# Fitting a nanobody to a helix and its neighboring loops on a Sphingomonas heme-binding protein

A helical face rich in glycine and alanine poses an awkward chemical problem: it offers few side chains to grip, and the charged groups along its edge cost energy to take out of water. Such a face, bordered by loops, formed the site on this target, a heme-binding protein from an unclassified Sphingomonas (possibly just one domain of it). The binder was a nanobody of 117 residues.

Target sequence: MNANLHQARKFCESVLEHAERYNLNVSVVAVDKGGHLIAMYRTDHAIFASAEAARRKAVAASALAMPTSSMVDMFRNDPLVTTALSASGDMLVVPGGFPMIVDGNCVGGYGIAGGHYSEDEMLGGRALAALAGRDYEPA

Starting nanobody: QVQLQESGGGLVQPGGSLRLSCAASGSIAGIDHVGWYRQAPGKQREPVAISVLGRYTEYAEPVKGRFTISRDNAQNKVYLQMNSLKPEDTAVYYCWLRGSGTSENSWGQGTQVTVSS

Folding the sequences together gives this model.
């Protein structure tokens, strides 16, 4: 299964719903497995740099198939790796990136940026929890 | 693939409490999504509690304030604390998890919870 616009829209809209609830201004981006843009939303008051930051978080999550906060945790005692990945220009290893998982496979990534990175992560985490609760598949 | 086994179900009176446990056959430290679903007779399986990254939690409306999901990574267990139980909570409860980058959805076999006088 490849990443598609329908799935990207569901995530991004859930993030925007949560951002409104928490009065946060963010950009949210979805990319496919190759890092190509699928969707981008920027709230009216998000700083303009947030869109590119969100894209880079999405690319990082897609490329490594894990949340960017997990990358930070994994390399906590070896910051050279996270610094090197972020220095590549295409990735940003900062909380707020999440892999797009379809049928157990990473097919892309999501990124949220605009607030403190803990707020960015919270928006993504709550969006994913809400969607998992609505979009289950019984065995 | 991680194997899951639920326990802690049973018969309980309305207003009572149960604590469901889900034992995993391997490490859950890298597992991003954990949850509990339930299936009542004649109904589709529905989400009860979903946790992302161990702290971003969503609960179904009927159980908010009564149920609490938690996890113990050291013991590779996921829990559902169920308080103030109602007859409407009667169902088979299933543990669920999904990791990033390494795993498919994993489901337990289910444990029966019956709330009746």
């Amino acid at each position: 299964m490849n990443a598609n616009l329908h799935q990207a829209r569901k995530f991004c809209e859930s993030v925007l719903e949560h951002a409104e609830r928490y009065n946060l201004n963010v950009s949210v981006v979805a990319v496919d497995k190759g890092g190509h843009l699928i969707a981008m939303y920027r709230t009216d008051h998000a700083i303009f740099a947030s869109a590119e930051a969100a894209r880079r978080k999405a690319v990082a999550a897609s490329a490594l198939a894990m949340p960017t906060s997990s990358m930070v945790d994994m390399f906590r005692n070896d910051p050279l790796v996270t610094t090197a990945l972020s220095a590549s220009g295409d990735m940003l290893v900062v909380p707020g990136g999440f892999p797009m998982i379809v049928d157990g496979n990473c097919v892309g990534g999501y990124g949220i940026a605009g607030g403190h990175y803990s707020e960015d992560e919270m928006l993504g985490g709550r969006a994913l929890a809400a969607l998992a609760g609505r979009d289950y598949e019984p065995a | 693939q991680v194997q899951l086994q639920e326990s802690g179900g049973g018969l309980v009176q309305p207003g009572g409490s149960l604590r469901l446990s889900c034992a995993a056959s391997g490490s859950i430290a890298g597992i991003d999504h954990v949850g509990w679903y339930r299936q009542a007779p004649g109904k589709q399986r529905e989400p009860v509690a979903i946790s992302v990254l161990g702290r971003y939690t969503e609960y179904a409306e009927p159980v908010k304030g009564r149920f609490t999901i938690s996890r113990d990574n050291a013991q590779n267990k996921v829990y559902l604390q169920m308080n103030s139980l109602k007859p409407e909570d009667t169902a088979v409860y299933y543990c669920w998890l999904r990791g990033s980058g390494t795993s498919e959805n994993s489901w337990g076999q289910g444990t029966q919870v019956t709330v009746s006088s």

Numbering runs sequentially along each chain, without an antibody scheme. Nothing was measured, and every binding outcome was inferred from a computed structure.

In the starting model, the nanobody's CDR2 lay along the helix, with I50, V52, L53, R55, Y56 and E58 against the target stretch from E121 to A130. CDR1 and CDR3 reached the loop around target P67, while framework Y37 and P47 met target A132, G133 and Y136. Each mutant was made from, and compared with, the best design so far, called the template. All changes were in the nanobody.

## A29R, T102S and N105D

With A29R, T102S and N105D, predicted binding was improved. In CDR3, S102 gained a backbone-to-backbone hydrogen bond with target G104, and D105 a hydrogen bond to target Y136; neither predecessor had made a lasting contact. CDR1 position 29 stayed clear of the target. The new bonds plausibly secured CDR3, though no single change could be credited. This mutant became the template.

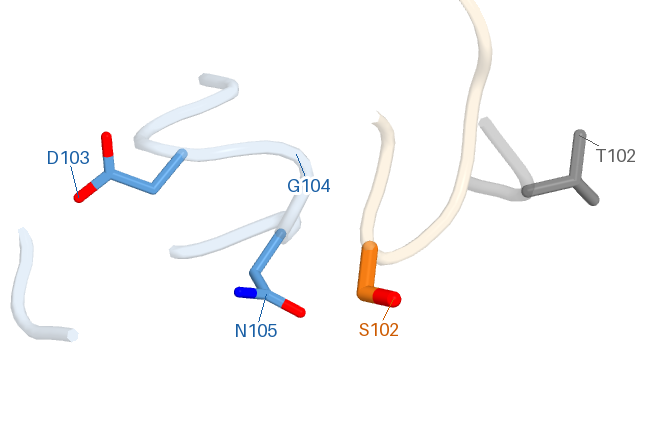
T102S near target D103, G104 and N105, with the old binder laid onto the new pose; old side chains are gray, new ones orange and target residues blue. These views use one predicted model apiece and draw its polar contacts as dashes; some don't hold up in repeat predictions, and the text doesn't count them.

## I50L and R55F

The CDR2 pair I50L and R55F was strongly disfavored by the calculation, which could not place the nanobody reliably. I50 had rested on target A129, and R55 had formed a salt bridge with target E121. Phenylalanine cannot balance a carboxylate, a likely cost, although leucine's different branching may also have mattered.

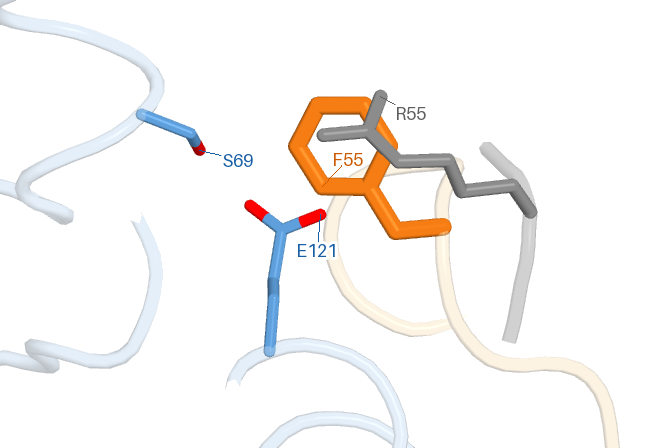
R55F laid onto the template's pose, with target S69 and E121.

## Y56Q and W96L

Predicted binding was much weaker with Y56Q and W96L, and no dependable complex emerged. CDR2 Y56 had hydrogen-bonded to target E121 while lying across E121, M122, G125 and R126. Glutamine is polar but lacks that broad, flat surface. W96 in CDR3 had only grazed target A132 and Y136, making the tyrosine the likelier loss.

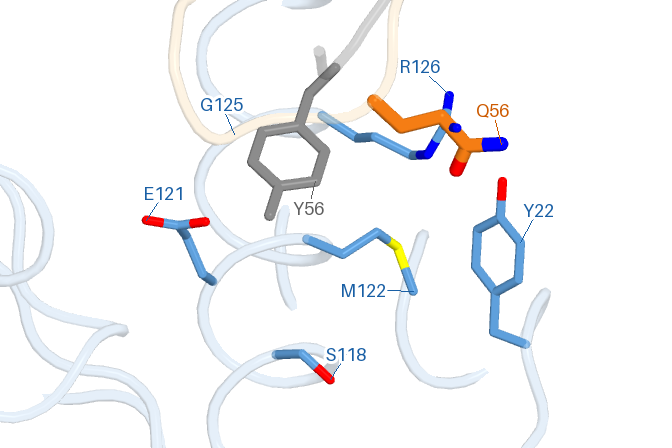
Y56Q superposed on the template's pose, among target Y22, S118, E121, M122, G125 and R126.

## R98Y and D105F

Combining R98Y and D105F in CDR3 was predicted to be severely damaging, leaving the binding mode uncertain. R98 had brushed target Y136, and D105 had hydrogen-bonded to it. Phenylalanine could not keep that bond, and the added rings may have crowded the loop.

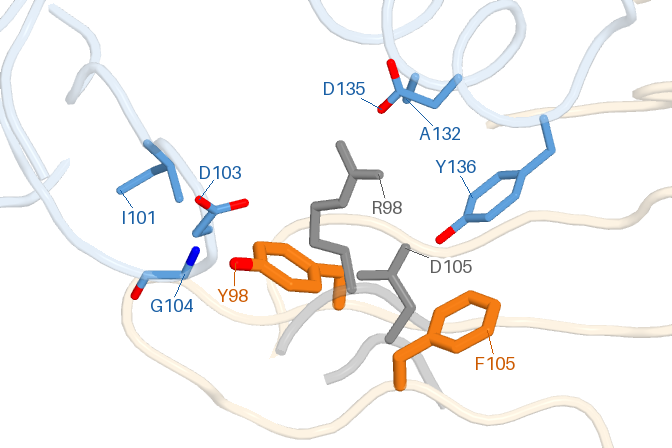
R98Y and D105F laid onto the template's pose, near target I101, D103, G104, A132, D135 and Y136.

## T57F, S100T and S102N

T57F, S100T and S102N left predicted binding essentially unchanged. In CDR2, position 57 lost its backbone hydrogen bond to target R126, with F57 only skimming R126 and A129, and E58 lost a salt bridge to R126. In CDR3, previously unengaged position 100 now grazed target G104, and the backbone bond to G104 passed from position 102 to G101. Nanobody R55 gained a hydrogen bond to target S69. Gains and losses apparently balanced, and the template was kept.

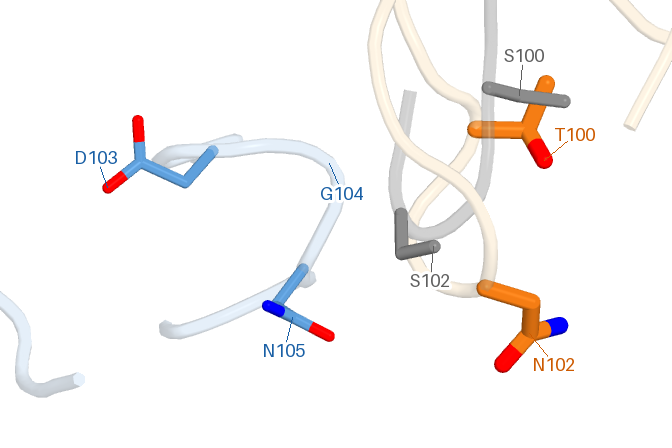
S100T and S102N beside target D103, G104 and N105.

## R55L, Y56I and E58F

The changes R55L, Y56I and E58F greatly reduced predicted binding, and no trustworthy pose was found. They removed CDR2's salt bridges to target E121 and R126, along with the tyrosine's ring and hydroxyl. Greasy side chains probably could not compensate for leaving those target charges unpaired.

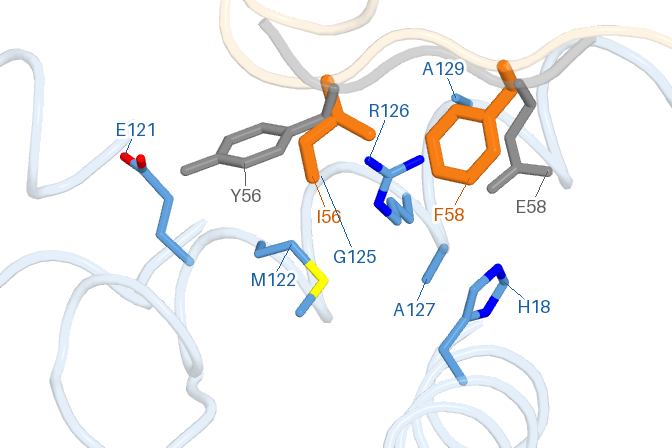
Y56I and E58F on the template's pose, with target H18, E121, M122, G125, R126, A127 and A129.

## Y56H and S103T

The calculation heavily disfavored Y56H with S103T and did not settle on a complex. Histidine is aromatic but shorter than tyrosine, and may have been unable both to cover the helix and to reach target E121. S103 in CDR3 had made only glancing contact with target D103 and G104, though its change could have contributed.

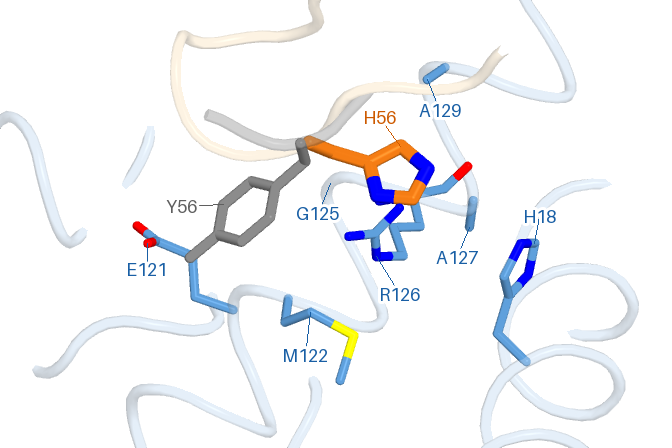
Y56H laid onto the template's pose, with target H18, E121, M122, G125, R126, A127 and A129.

## G101S and S102N

G101S and S102N were predicted to be tolerated, with no clear gain. Position 101 still just touched target G104, N102 kept the backbone bond to it, and nanobody W96 now leaned on target Y136. A main-chain bond need not depend on the side chain, which may explain this latitude in CDR3. The template stayed.

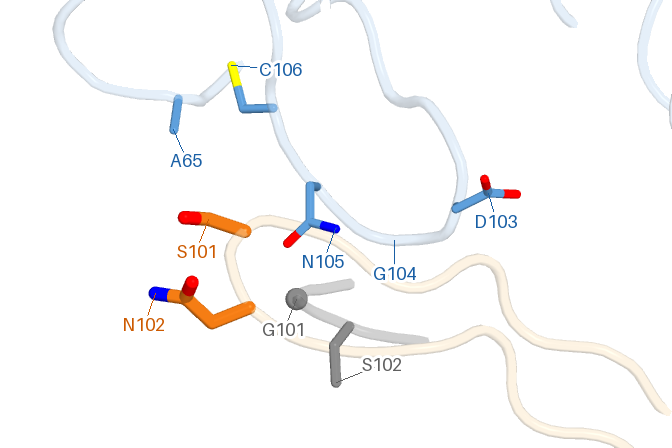
G101S and S102N near target A65, D103, G104, N105 and C106.

## Y56F and D105K

With Y56F and D105K, predicted binding was far weaker and the nanobody's placement unreliable. Phenylalanine kept the ring but lacked the hydroxyl for target E121, while lysine reversed the charge of the residue that had bonded to target Y136. Either could have been responsible, although the result fitted a need for tyrosine's ring and hydroxyl together.

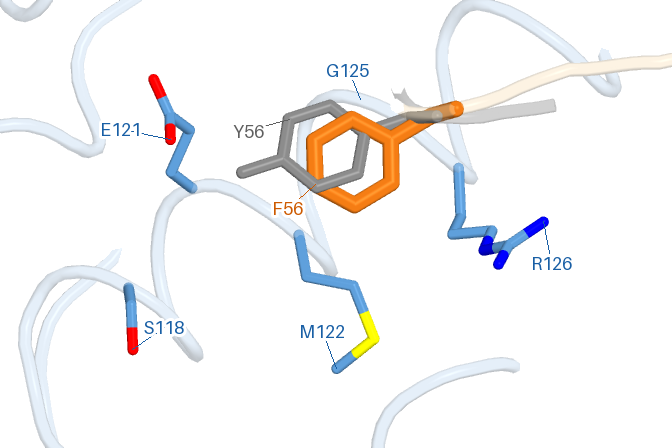
Y56F with target S118, E121, M122, G125 and R126.

## D32S and S103R

D32S together with S103R was predicted to be highly damaging, yielding no convincing pose. CDR1 D32 had only brushed target P67, and CDR3 S103 had been equally peripheral at target D103 and G104. Such light contacts did not explain the result.

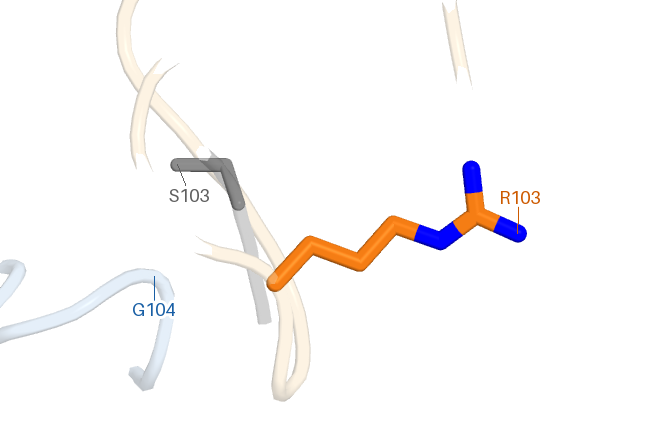
S103R beside target G104.

## E58S and D105N

Predicted binding was sharply reduced by E58S and D105N, and the pose shifted. S58 still met target A129 but lost the glutamate's salt bridge to R126 and its contact with A130. N105 lost the bond to target Y136, which also parted from framework Y37 and W107 and met P47 instead. Removing both polar anchors together may have let this template slide.

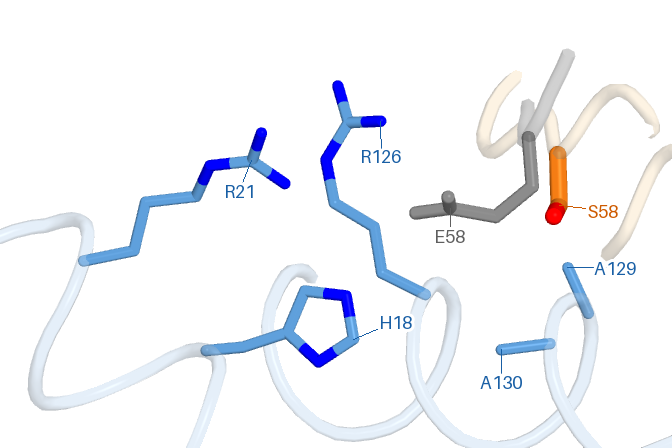
E58S with target H18, R21, R126, A129 and A130.

## H33Y and G99A

The calculation favored H33Y with G99A. In CDR1, H33 had hardly reached target L128 and A132, whereas Y33 packed against P67 and L128, nonpolar surfaces suited to a larger ring. CDR3 position 99 made no lasting contact either way. Nanobody D32 gained a hydrogen bond to target S70, and R98 one to the backbone of target G104. These gains seemingly outweighed losing Y37's bond to the target A132 backbone and E58's salt bridge to target R126. Both changes were carried forward.

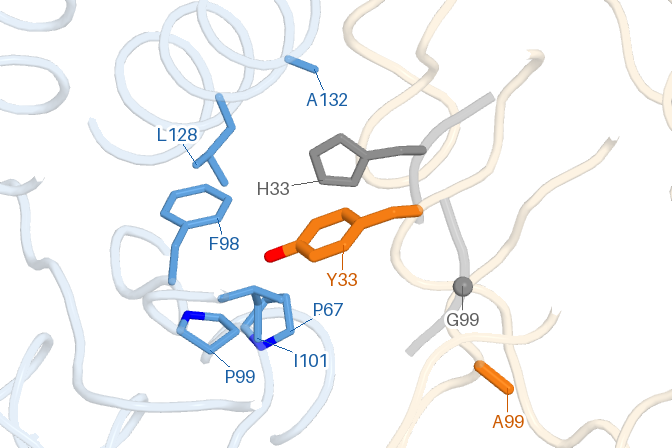
H33Y and G99A with target P67, F98, P99, I101, L128 and A132.

## V52I and S100T

Predicted binding was stronger with V52I and S100T. CDR2 V52 had covered target G125 and A129, and the longer isoleucine also reached L128. In CDR3, T100 packed on target M66, where serine had merely skimmed S70 and M74. Each added methyl group plausibly improved the nonpolar fit. Nanobody D105 gained a backbone bond with target G104, and E58 left target A130. This became the template.

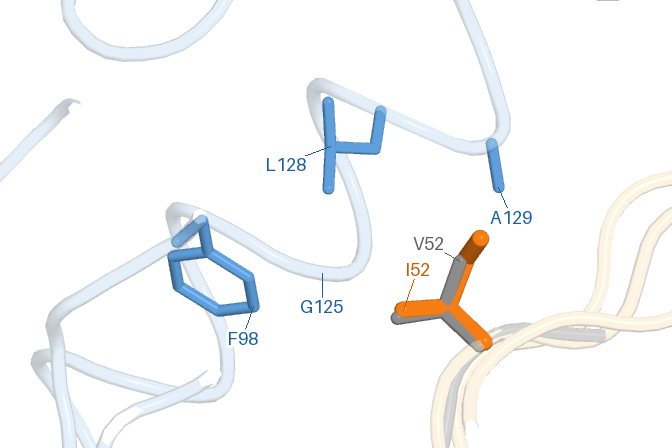
V52I against target F98, G125, L128 and A129.

## E58G and D105N

E58G with D105N was predicted to be advantageous. G58 scarcely touched target A129, where glutamate had packed, and N105 lost the backbone bond to target G104, keeping only light contact. Nanobody Y33 gained packing on target P99.

Unlike the template that received E58S and D105N, this one had already lost the bonds to target R126 and Y136 from these positions. Shedding the carboxylates may therefore have cost little, though the contacts did not fully explain the gain. Both changes were kept.

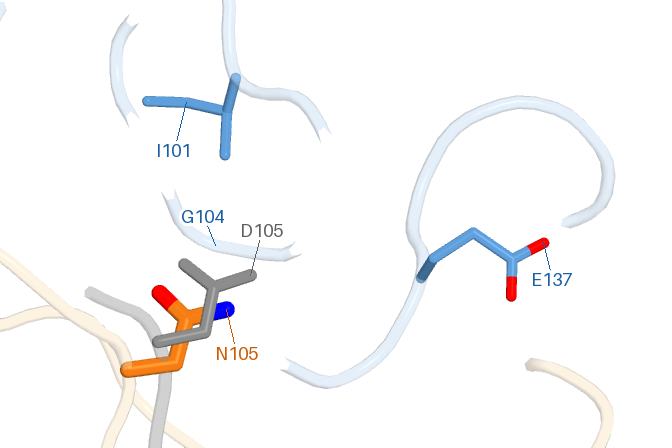
D105N near target I101, G104 and E137.

## I50L and G58F

I50L and G58F reduced predicted binding. In CDR2, I50 had packed against target A132 and Y136, but L50 only grazed A132. F58 gained packing on target A129 and A132, yet the mutant still lost ground. Isoleucine's shape may have fitted better, or the new ring may have displaced its neighbor.

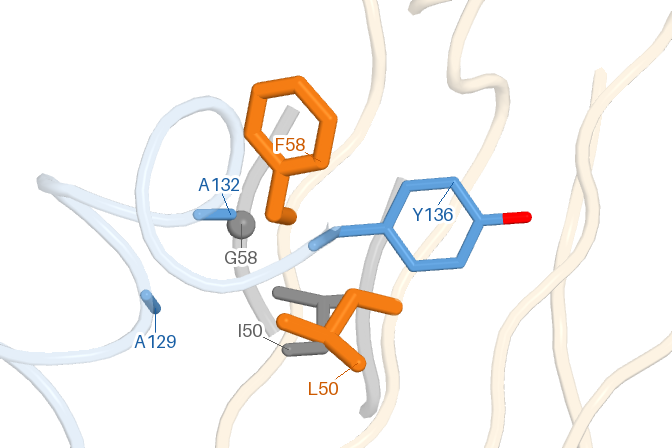
I50L and G58F with target A129, A132 and Y136.

## Y33G, L53Y and G58H

Y33G, L53Y and G58H were strongly disfavored by the calculation, with no credible pose. Glycine removed the CDR1 ring that had covered target P67, P99 and L128. CDR2 L53 had nestled against target P67, F98 and E121, where tyrosine may have been too large. Position 58 had been marginal at target A129, so the other changes seemed likelier causes.

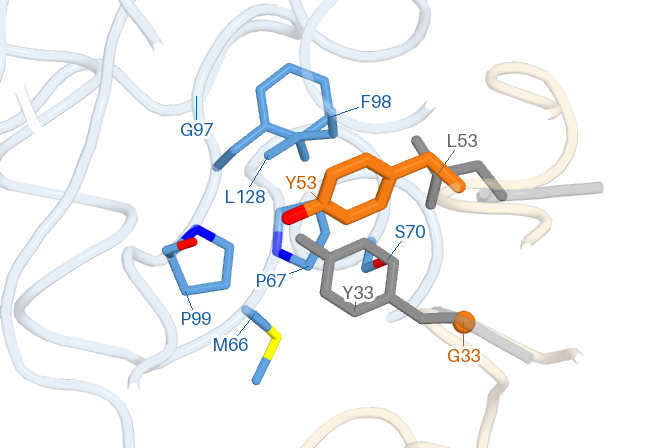
L53Y and Y33G laid onto the template's pose, with target M66, P67, S70, G97, F98, P99 and L128.

## V34A and N105D

With V34A and N105D, predicted binding was about unchanged. CDR1 position 34 made no steady contact, and CDR3 position 105 brushed target G104 as either amide or acid. Charge there apparently mattered little in this setting, and the template was retained.

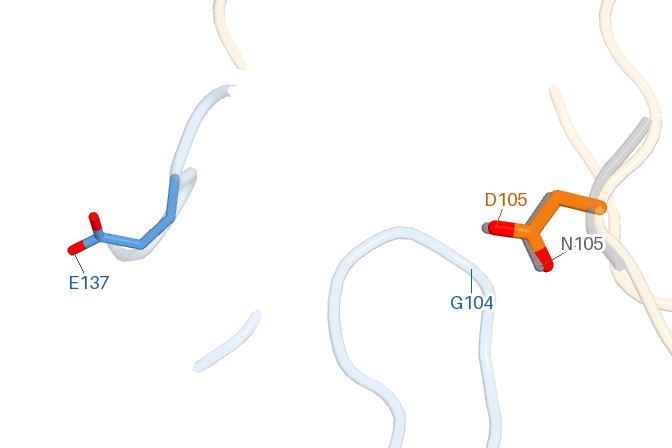
N105D near target G104 and E137.

## What this target wants from a binder

The best design was the E58G and D105N mutant, with a confidently modelled interface and far stronger predicted binding than the start. It carried A29R, H33Y, V52I, E58G, G99A, S100T and T102S, with position 105 back at asparagine.

Final nanobody: QVQLQESGGGLVQPGGSLRLSCAASGSIRGIDYVGWYRQAPGKQREPVAISILGRYTGYAEPVKGRFTISRDNAQNKVYLQMNSLKPEDTAVYYCWLRATGSSENSWGQGTQVTVSS

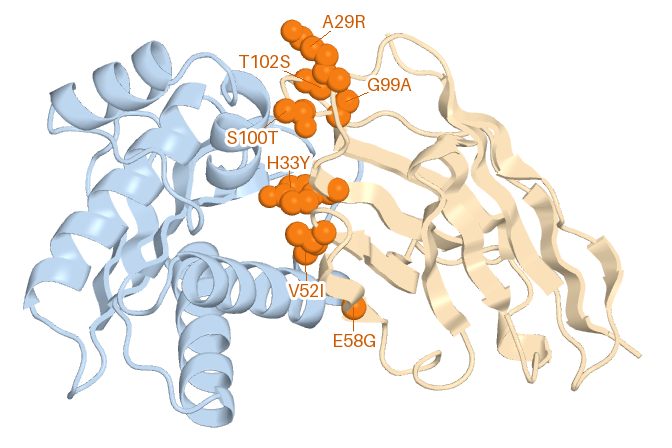
The final complex, with the target pale blue, the nanobody pale orange and side chains differing from the start as orange spheres.

The predictions favored a nonpolar core shaped to the helix: nanobody I52 over target G125, L128 and A129, I50 on A132 and Y136, and L53 against P67 and F98. Beside it, they favored nanobody Y33 across target P67, P99 and L128, and T100 on the methionines M66 and M74.

At target E121, they favored a positive charge from nanobody R55 and a hydroxyl-bearing ring from Y56. Every mutant replacing either fared far worse, although each carried other changes. Around the rim, nanobody D32 hydrogen-bonded to target S70, R98 to the G104 backbone and Y37 to the E137 backbone, while W96 and W107 covered target Y136 and P138.

Nanobody positions 101 and 102 accepted small polar residues, and 105 took asparagine or aspartate in the final setting. The predictions argued against stripping polar partners from target E121, removing nanobody Y33, swapping I50 for leucine, or adding bulk at 53, 58 and 105, with the caution that these changes were only ever tested in combination.